Q: The target is a Peptidase S24/S26A/S26B/S26C domain-containing protein from Neisseria.
Target sequence: MDSQAIRLYENHQSNQQDKQIFHGMGDFGGLDLVMYRPESDCMKPAILKSDVVGLLPCESYQGCGVYLVMVRGIDEPILRRVARSPKGLHLICDNELYQSDIAKPDDVAFLGRVKRLYRLHEL
The starting binder, a nanobody, is the first reference.
Starting sequence: DVQLVESGGGVVQPGGSLRLSCVASGYTFSIFLMGWYRQAPGKEREKVAHIARTGWRDYADSAKGRFTISRDESKNTVYLQMNSLRPEDTAAYYCRAMTLLFNDTYWGQGTLVTVSS

Predicted structure:
Amino acid sequence: MDSQAIRLYENHQSNQQDKQIFHGMGDFGGLDLVMYRPESDCMKPAILKSDVVGLLPCESYQGCGVYLVMVRGIDEPILRRVARSPKGLHLICDNELYQSDIAKPDDVAFLGRVKRLYRLHEL
Amino acid sequence: DVQLVESGGGVVQPGGSLRLSCVASGYTFSIFLMGWYRQAPGKEREKVAHIARTGWRDYADSAKGRFTISRDESKNTVYLQMNSLRPEDTAAYYCRAMTLLFNDTYWGQGTLVTVSS
Repeated sequence: MDSQAIRLYENHQSNQQDKQIFHGMGDFGGLDLVMYRPESDCMKPAILKSDVVGLLPCESYQGCGVYLVMVRGIDEPILRRVARSPKGLHLICDNELYQSDIAKPDDVAFLGRVKRLYRLHEL
Repeated sequence: DVQLVESGGGVVQPGGSLRLSCVASGYTFSIFLMGWYRQAPGKEREKVAHIARTGWRDYADSAKGRFTISRDESKNTVYLQMNSLRPEDTAAYYCRAMTLLFNDTYWGQGTLVTVSS
């Protein structure tokens, strides 16, 4: 079903009515997850740009994990591995080609936490 | 589906003020981010301000100190208060809404702001 989920995701970019169908696909321990397509490879190899992730919407830090966030000065949401420390929020790119950073908590808005990954594999 | 309708644009003298409004309708529950963008003739569309569902705000450098984004949740409306307007603020202003579901983004049709004497 991962290929069907990806196909429906791609069709959704052109058809808004399909949103209601996908909303019920996010069953993870009773959680309603929303599907999100990564827009960069900054979390490679953990999350590929071709993957679809299931996000649990959230408005605050909920422990170490991968989050979709807005960061002050950046125009688009980004996926980062986030860990809190006394120095601030560590915004970690798993892809070593990208620079990781530390942000003040007030400079970050949490949008969702990655709970599930959908990936196609050819054997 | 989300629809966005902007209003409040017009012609104003330098130093003047305008307040833009953007009313969201449809499936607004899923909106996590709204904002204002602008496009002057011959230029690329650029961010002016963002507001997240939590009230977290961010501004482009050109807007800081002069423009304020705000939200009235009871009316599903986002505002851009523009003060101390300058001729370089002349542009079409567009409202944007972003939903979590499939990274969808929605745009209004735009409202024209002209700053001239």
All structures and binding effects discussed here are computed estimates, and no experiment has tested them.

Q: Is the L33V+D58N+R96Y variant, with one replacement in each of CDR1, CDR2 and CDR3, an improvement over the reference for binding the target?

A: No, it's a large step backward in the predictions, so the reference stays. There, L33 touches the target's M70, D58 contacts R72 and hydrogen-bonds to the backbone of G73, and R96 forms a salt bridge with E76. The model finds no reliable placement for the variant, so its new contacts can't be read. Asparagine and tyrosine both lack the charge of the residues they replace, which may contribute.

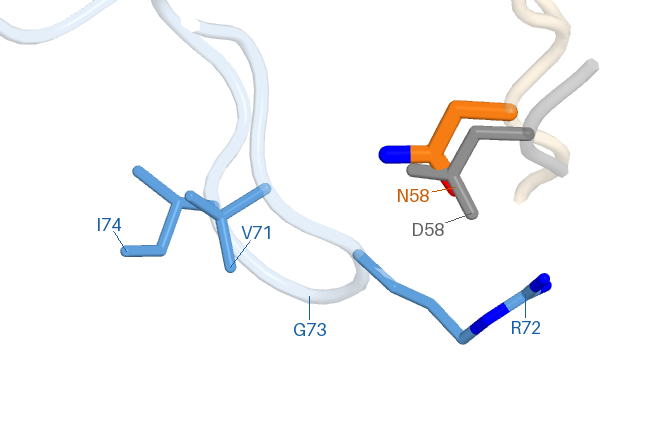
D58N in the binder, with the old side chain gray, the new one orange and the target's V71, R72, G73 and I74 blue. The close-ups each come from a single predicted structure, whose polar contacts are dashed; the text follows the consensus of the predictions, so the two can differ.

Q: Classify the Y27H+D58H+D104Y variant, changed in CDR1, CDR2 and CDR3, as affinity-enhancing, affinity-reducing or neutral.

A: Predicted affinity-reducing; the reference stays. Y27 only grazes the target's H23, and H27 touches nothing steadily. H58 trades D58's contacts with R72 and G73 for a hydrogen bond to D75. Y104 gives up a salt bridge with K19 for contacts and hydrogen bonds at N15 and D18. The whole pose shifts, and L33, H50 and T54 lose their contacts. The new bonds probably don't repay those losses, though no single replacement can be blamed.

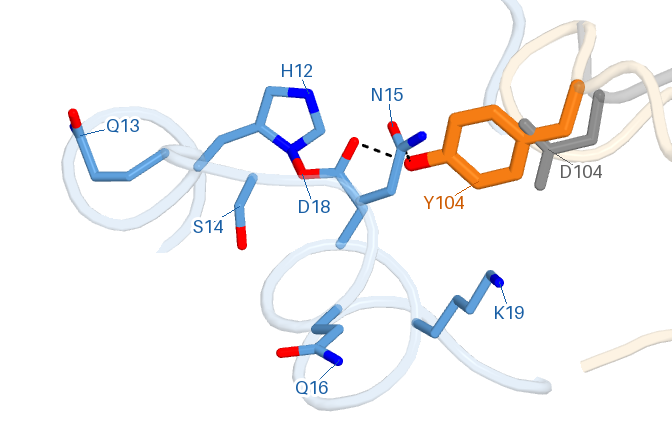
D104Y in the binder, near the target's H12, N15, D18 and K19.

Q: Would L100I+Y106K, both in CDR3, hurt the binder's grip on the target?

A: No, binding is predicted to hold steady, and the reference is kept. I100 still rests on the target's V34, as L100 does. Y106 hydrogen-bonds to K19, while K106 makes no steady contact, perhaps because two positive charges repel. That lost bond seems to carry little net weight here.

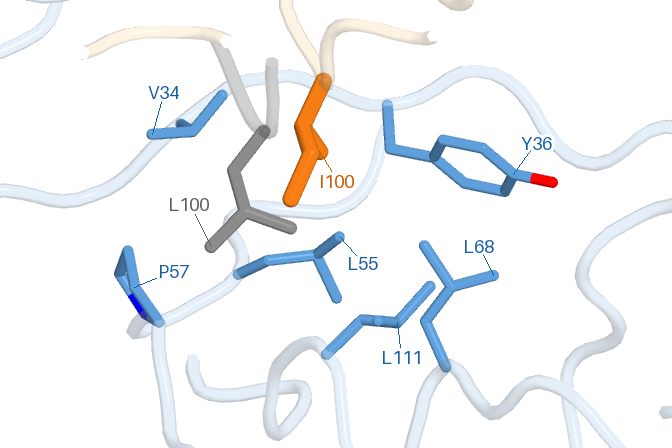
L100I in the binder, with the target's V34, L55, P57, L68 and L111.

Q: Is binding increased, decreased or unchanged by L33G+L100V, in CDR1 and CDR3?

A: Decreased, and by a lot, in the predictions; the reference stays. L33 covers the target's M70 and L100 covers V34. Both replacements are smaller, and glycine has no side chain at all, so lost nonpolar contact is a likely reason. The model doesn't settle on a pose, and the two effects can't be separated.

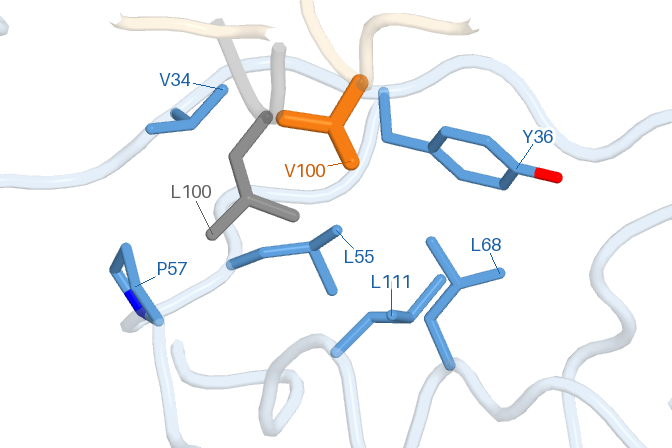
L100V in the binder, with the target's V34, L55, P57, L68 and L111.

Q: How does Y27V+F32L, both in CDR1, compare with the reference in affinity for the target?

A: It is predicted to match the reference closely, and isn't carried forward. V27 loses a marginal touch on the target's H23. F32 sits against P77 and L111, but the smaller L32 only brushes L111. Binder residue L100 gains contact with L55, which may offset the loss.

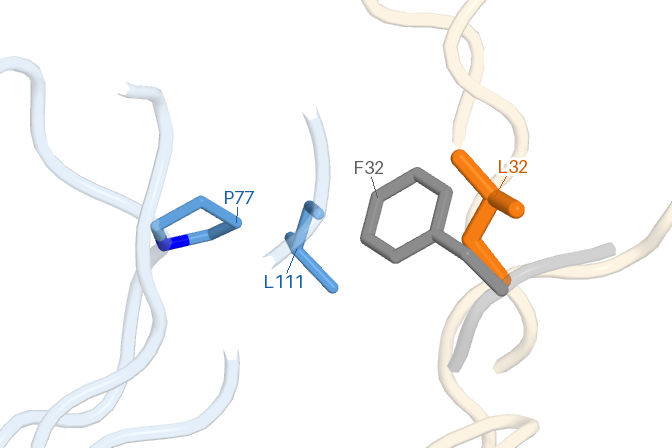
F32L in the binder, beside the target's P77 and L111.

Q: Is L101D+D104Y, both in CDR3, an improvement over the reference?

A: No, it's predicted to be on par, so the reference stays. L101 lies against the target's K19 and V34; D101 makes only slight contact with V34 and M35. Y104 swaps D104's hydrogen bond to H12 and salt bridge with K19 for contact with N15. The pose shifts and F102 loses Y9. The contacts alone would suggest a loss, so they don't explain the level result.

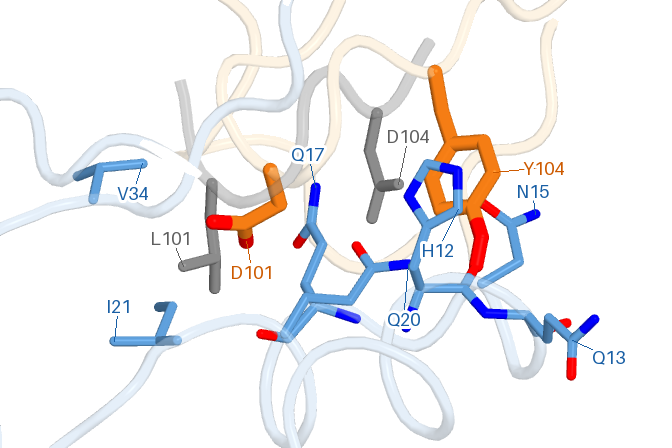
L101D and D104Y in the binder, near the target's H12, N15 and V34.

Q: Classify D58T+Y106F, in CDR2 and CDR3, as affinity-enhancing, affinity-reducing or neutral.

A: Predicted affinity-reducing; the reference stays. T58 only skims the target's R72 and loses D58's hydrogen bond to the backbone of G73. F106 cannot replace Y106's hydrogen bond to K19, since phenylalanine has no hydroxyl. L101 gains contact with H23, evidently not enough. The loss of negative charge beside R72 is a plausible cause, but the pair was changed together.

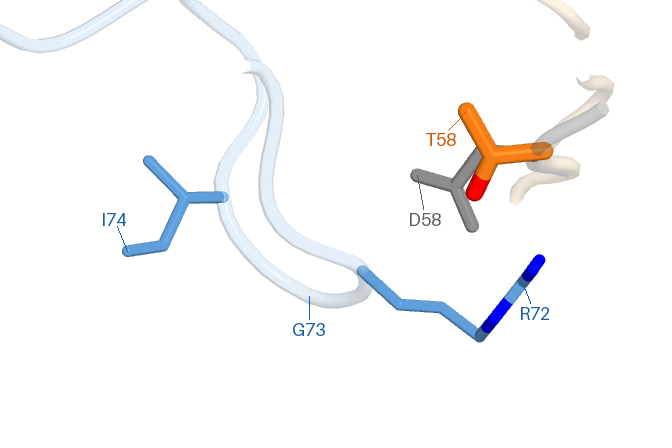
D58T in the binder, with the target's R72, G73 and I74.

Q: Would Y27F+W56F+N103D, in CDR1, CDR2 and CDR3, hurt the binder's grip on the target?

A: Yes, it is predicted to weaken binding greatly, and the reference stays. W56 spreads over the target's M70, V71, R72, D107, V108 and A109 and hydrogen-bonds to the backbone of D106. N103 touches Y36 and R37 and hydrogen-bonds to E39 and the backbone of R37. Y27 contributes little. No dependable pose emerges for the variant. Phenylalanine is smaller than tryptophan and cannot make its side-chain hydrogen bond, which may matter, but N103D is a possible cause too.

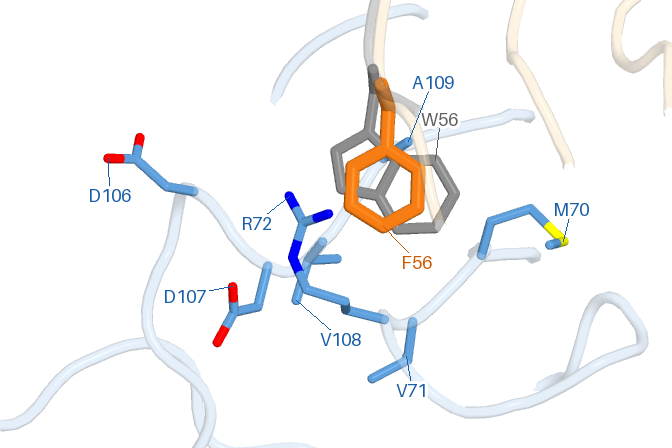
W56F in the binder, with the target's M70, R72, D106, V108 and A109.

Q: Is binding increased, decreased or unchanged by R53A+D58N, both in CDR2, with F102L in CDR3?

A: Decreased, by a wide margin, in the predictions; the reference stays. R53 merely grazes the target's E59, whereas D58 holds R72 and G73. F102 contacts Y9, H12 and M35, and its backbone hydrogen-bonds with that of M35. The variant's pose is unreliable. Leucine lacks phenylalanine's aromatic ring, and asparagine lacks aspartate's charge; either could contribute.

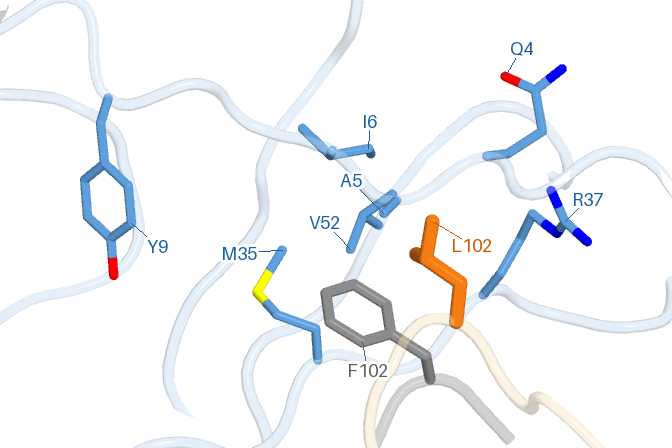
F102L in the binder, near the target's Y9, M35, R37 and V52.

Q: How does F32W+R53K+Y106Q, spread over CDR1, CDR2 and CDR3, compare with the reference?

A: It is predicted to match closely, so the reference stays. W32 keeps the target's L111 and exchanges P77 for P57, one nonpolar neighbor for another. K53 loses a faint touch on E59, and Q106 loses the hydrogen bond to K19. Neither loss appears costly in this combination.

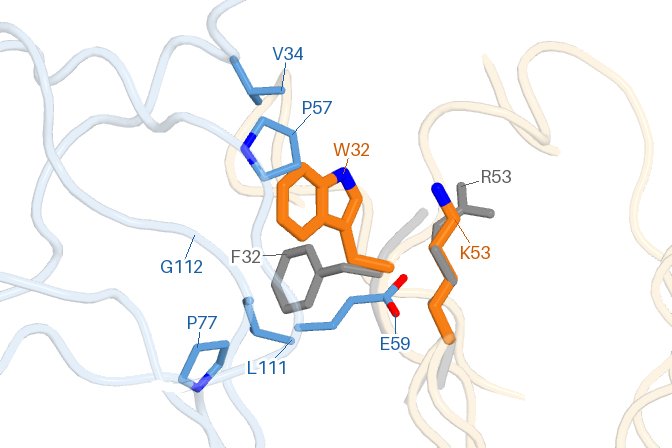
F32W and R53K in the binder, with the target's P57, E59, P77 and L111.

Q: Is D58E+F102R, in CDR2 and CDR3, an improvement over the reference?

A: No, it's predicted to be a large step backward, and the reference stays. The starting contacts at risk are D58's with the target's R72 and G73, and F102's with Y9, H12 and M35. The modeled pose is too uncertain to show what replaces them. Arginine puts a charge where an aromatic ring sat, a likely problem, though D58E may also contribute: it keeps the charge but is longer.

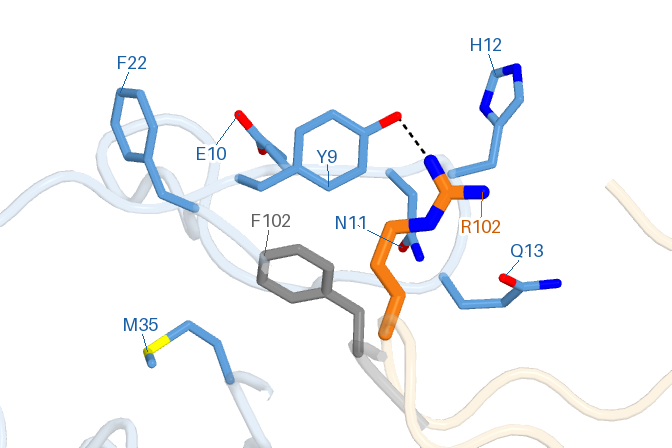
F102R in the binder, near the target's Y9, H12, F22 and M35.

Q: Classify T54S+R57I, both in CDR2, with F102W in CDR3, as affinity-enhancing, affinity-reducing or neutral.

A: Predicted affinity-enhancing, so this candidate becomes the reference. W102 keeps F102's contacts with the target's Y9, H12 and M35 and adds L8 and V52; the backbone bond with M35 survives. S54 still touches E59, and I57 keeps its backbone hydrogen bond to R72. L101 also gains M35. The larger aromatic surface of tryptophan is a reasonable explanation, but the three replacements weren't separated.

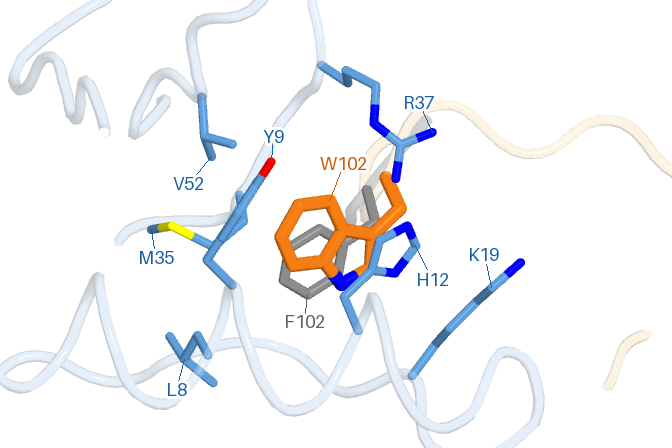
F102W in the binder, with the target's L8, Y9, H12, M35 and V52.

Q: Would F32Y+A52L, in CDR1 and CDR2, hurt the binder's grip on the target?

A: No, it is predicted to improve it, and this candidate is the new reference. Y32 keeps the target's L111 but loses P77. A52 has no steady contact, while L52 reaches M70. Elsewhere, S54 loses E59 and N103 loses its contact with R37. The added nonpolar contact at M70 may outweigh these losses, though the pair shares the credit.

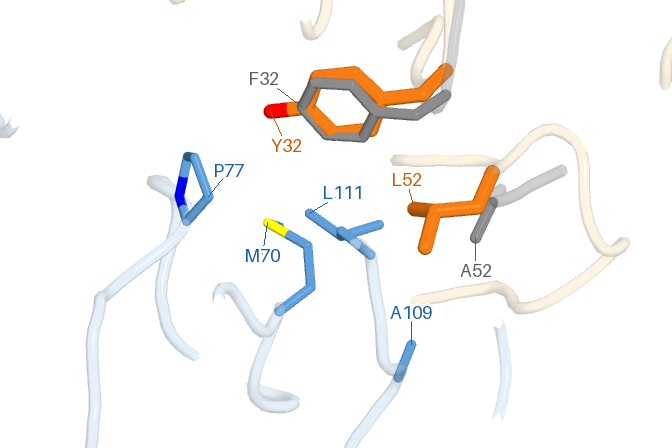
F32Y and A52L in the binder, with the target's M70, P77, A109 and L111.

Q: Is binding increased, decreased or unchanged by R96H+L100I, both in CDR3?

A: Decreased, in the predictions; the reference stays. R96 now pairs a salt bridge to the target's E76 with a hydrogen bond to the backbone of D75, and H96 makes no steady contact. I100 keeps V34 and L55 and adds L68 and L111. Since nonpolar contact grows while binding weakens, the lost charge pairing is the likelier cause.

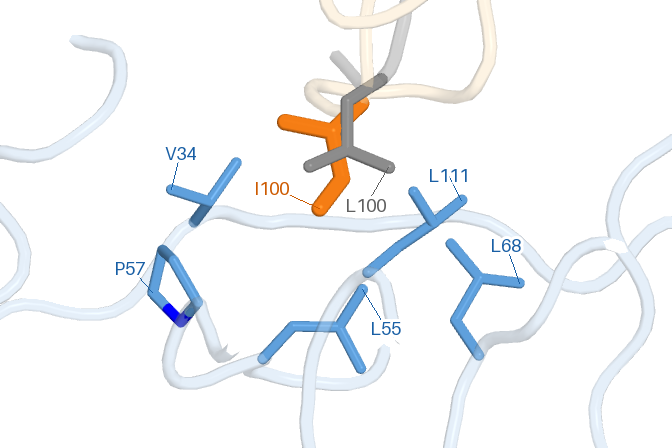
L100I in the binder, with the target's V34, L55, P57, L68 and L111.

Q: How does S30G+T99R, in CDR1 and CDR3, compare with the reference?

A: It is predicted to outperform the reference and takes its place. Neither position touches the target steadily, before or after. W102 gains the target's Y36, while N103 loses its packing against E39. These small changes don't clearly explain the gain.

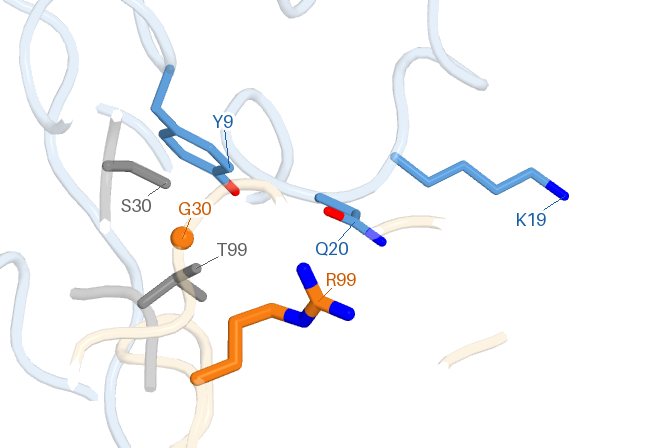
S30G and T99R in the binder, near the target's Y9, K19 and Q20.

Q: Is H50D+D58S, both in CDR2, with L101V in CDR3, an improvement over the reference?

A: No, it's predicted to be a step backward, and the reference stays. H50 rests on the target's D75, but D50 barely meets it, perhaps because both are negative. S58 keeps only faint contact with R72 and G73 and loses the hydrogen bond. V101, smaller than leucine, holds V34 but drops M35. The blame can't be divided among them.

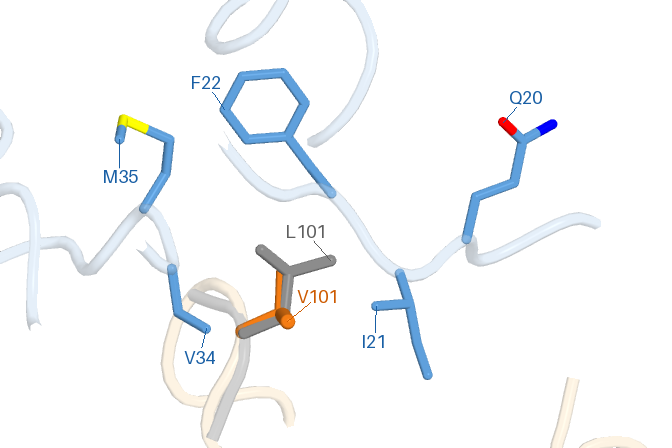
L101V, with the old binder laid onto the new pose, near the target's Q20, F22, V34 and M35.

Q: Classify L33Q+I57R+N103G, in CDR1, CDR2 and CDR3, as affinity-enhancing, affinity-reducing or neutral.

A: Predicted affinity-reducing; the reference stays. Q33 only brushes the target's M70, where L33 sits firmly. R57 keeps the same backbone hydrogen bond to R72. G103, without a side chain, loses N103's hydrogen bond to E39 and most of its contact with Y36. The pose shifts, and H50, R96 and W102 each lose a contact. Polarity at 33 and the missing side chain at 103 are both plausible causes.

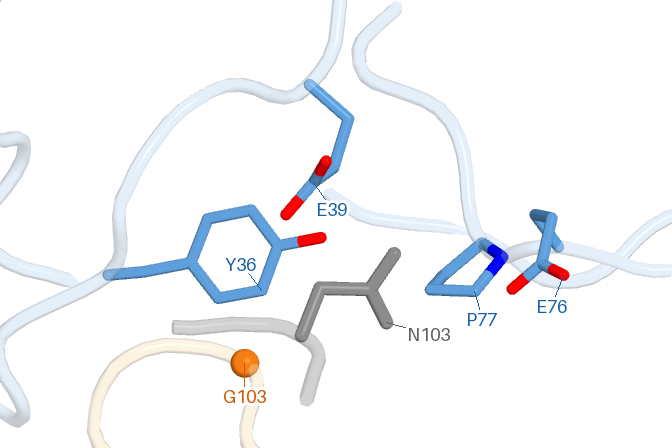
N103G in the binder, with the target's Y36, E39, E76 and P77.

Q: Which design stands as the best overall?

A: The one reached with S30G+T99R, which also carries T54S, R57I, F102W, F32Y and A52L. It is predicted to bind far more strongly than the starting design.
Best sequence: DVQLVESGGGVVQPGGSLRLSCVASGYTFGIYLMGWYRQAPGKEREKVAHILRSGWIDYADSAKGRFTISRDESKNTVYLQMNSLRPEDTAAYYCRAMRLLWNDTYWGQGTLVTVSS

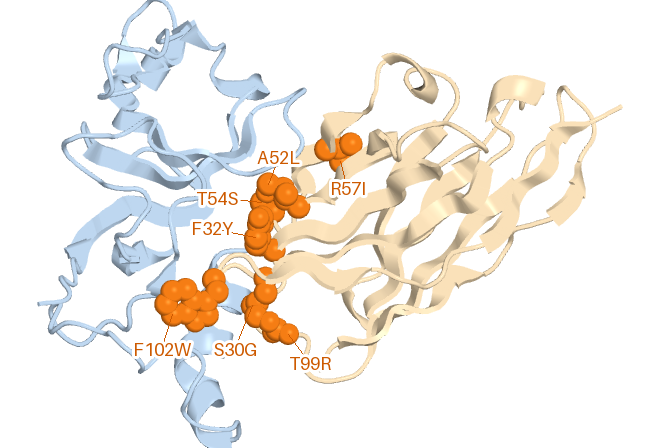
The whole final complex, with the target pale blue, the binder pale orange and the side chains that differ from the start shown as orange spheres.

Q: What does this target want from a binder?

A: The predictions favor a nonpolar surface framed by a few well-placed charges. W56 covers the broadest patch, around the target's M70 and V108, and the one variant that changes it fares far worse, though in company. Position 102 favors a large aromatic: tryptophan appears in a gain, leucine and arginine in large losses. Leucine suits 33 and 52, both against M70; valine, glycine and glutamine at 33 all appear in losing combinations. Position 100 tolerates isoleucine, and 32 accepts several nonpolar or aromatic side chains.

For polar contacts, keep D58 facing R72 and G73: asparagine, histidine, threonine, glutamate and serine all occur in weaker candidates, never alone. Keep R96 for E76, and N103 for Y36 and E39, with the same caution. K47, never varied, pairs with D75, so a negative charge at nearby position 50 looks unwise. Positions 104 and 106 seem more forgiving, since their bonds to K19 can go without a clear penalty in some combinations. Avoid shrinking the nonpolar contacts or removing the charges at 58 and 96.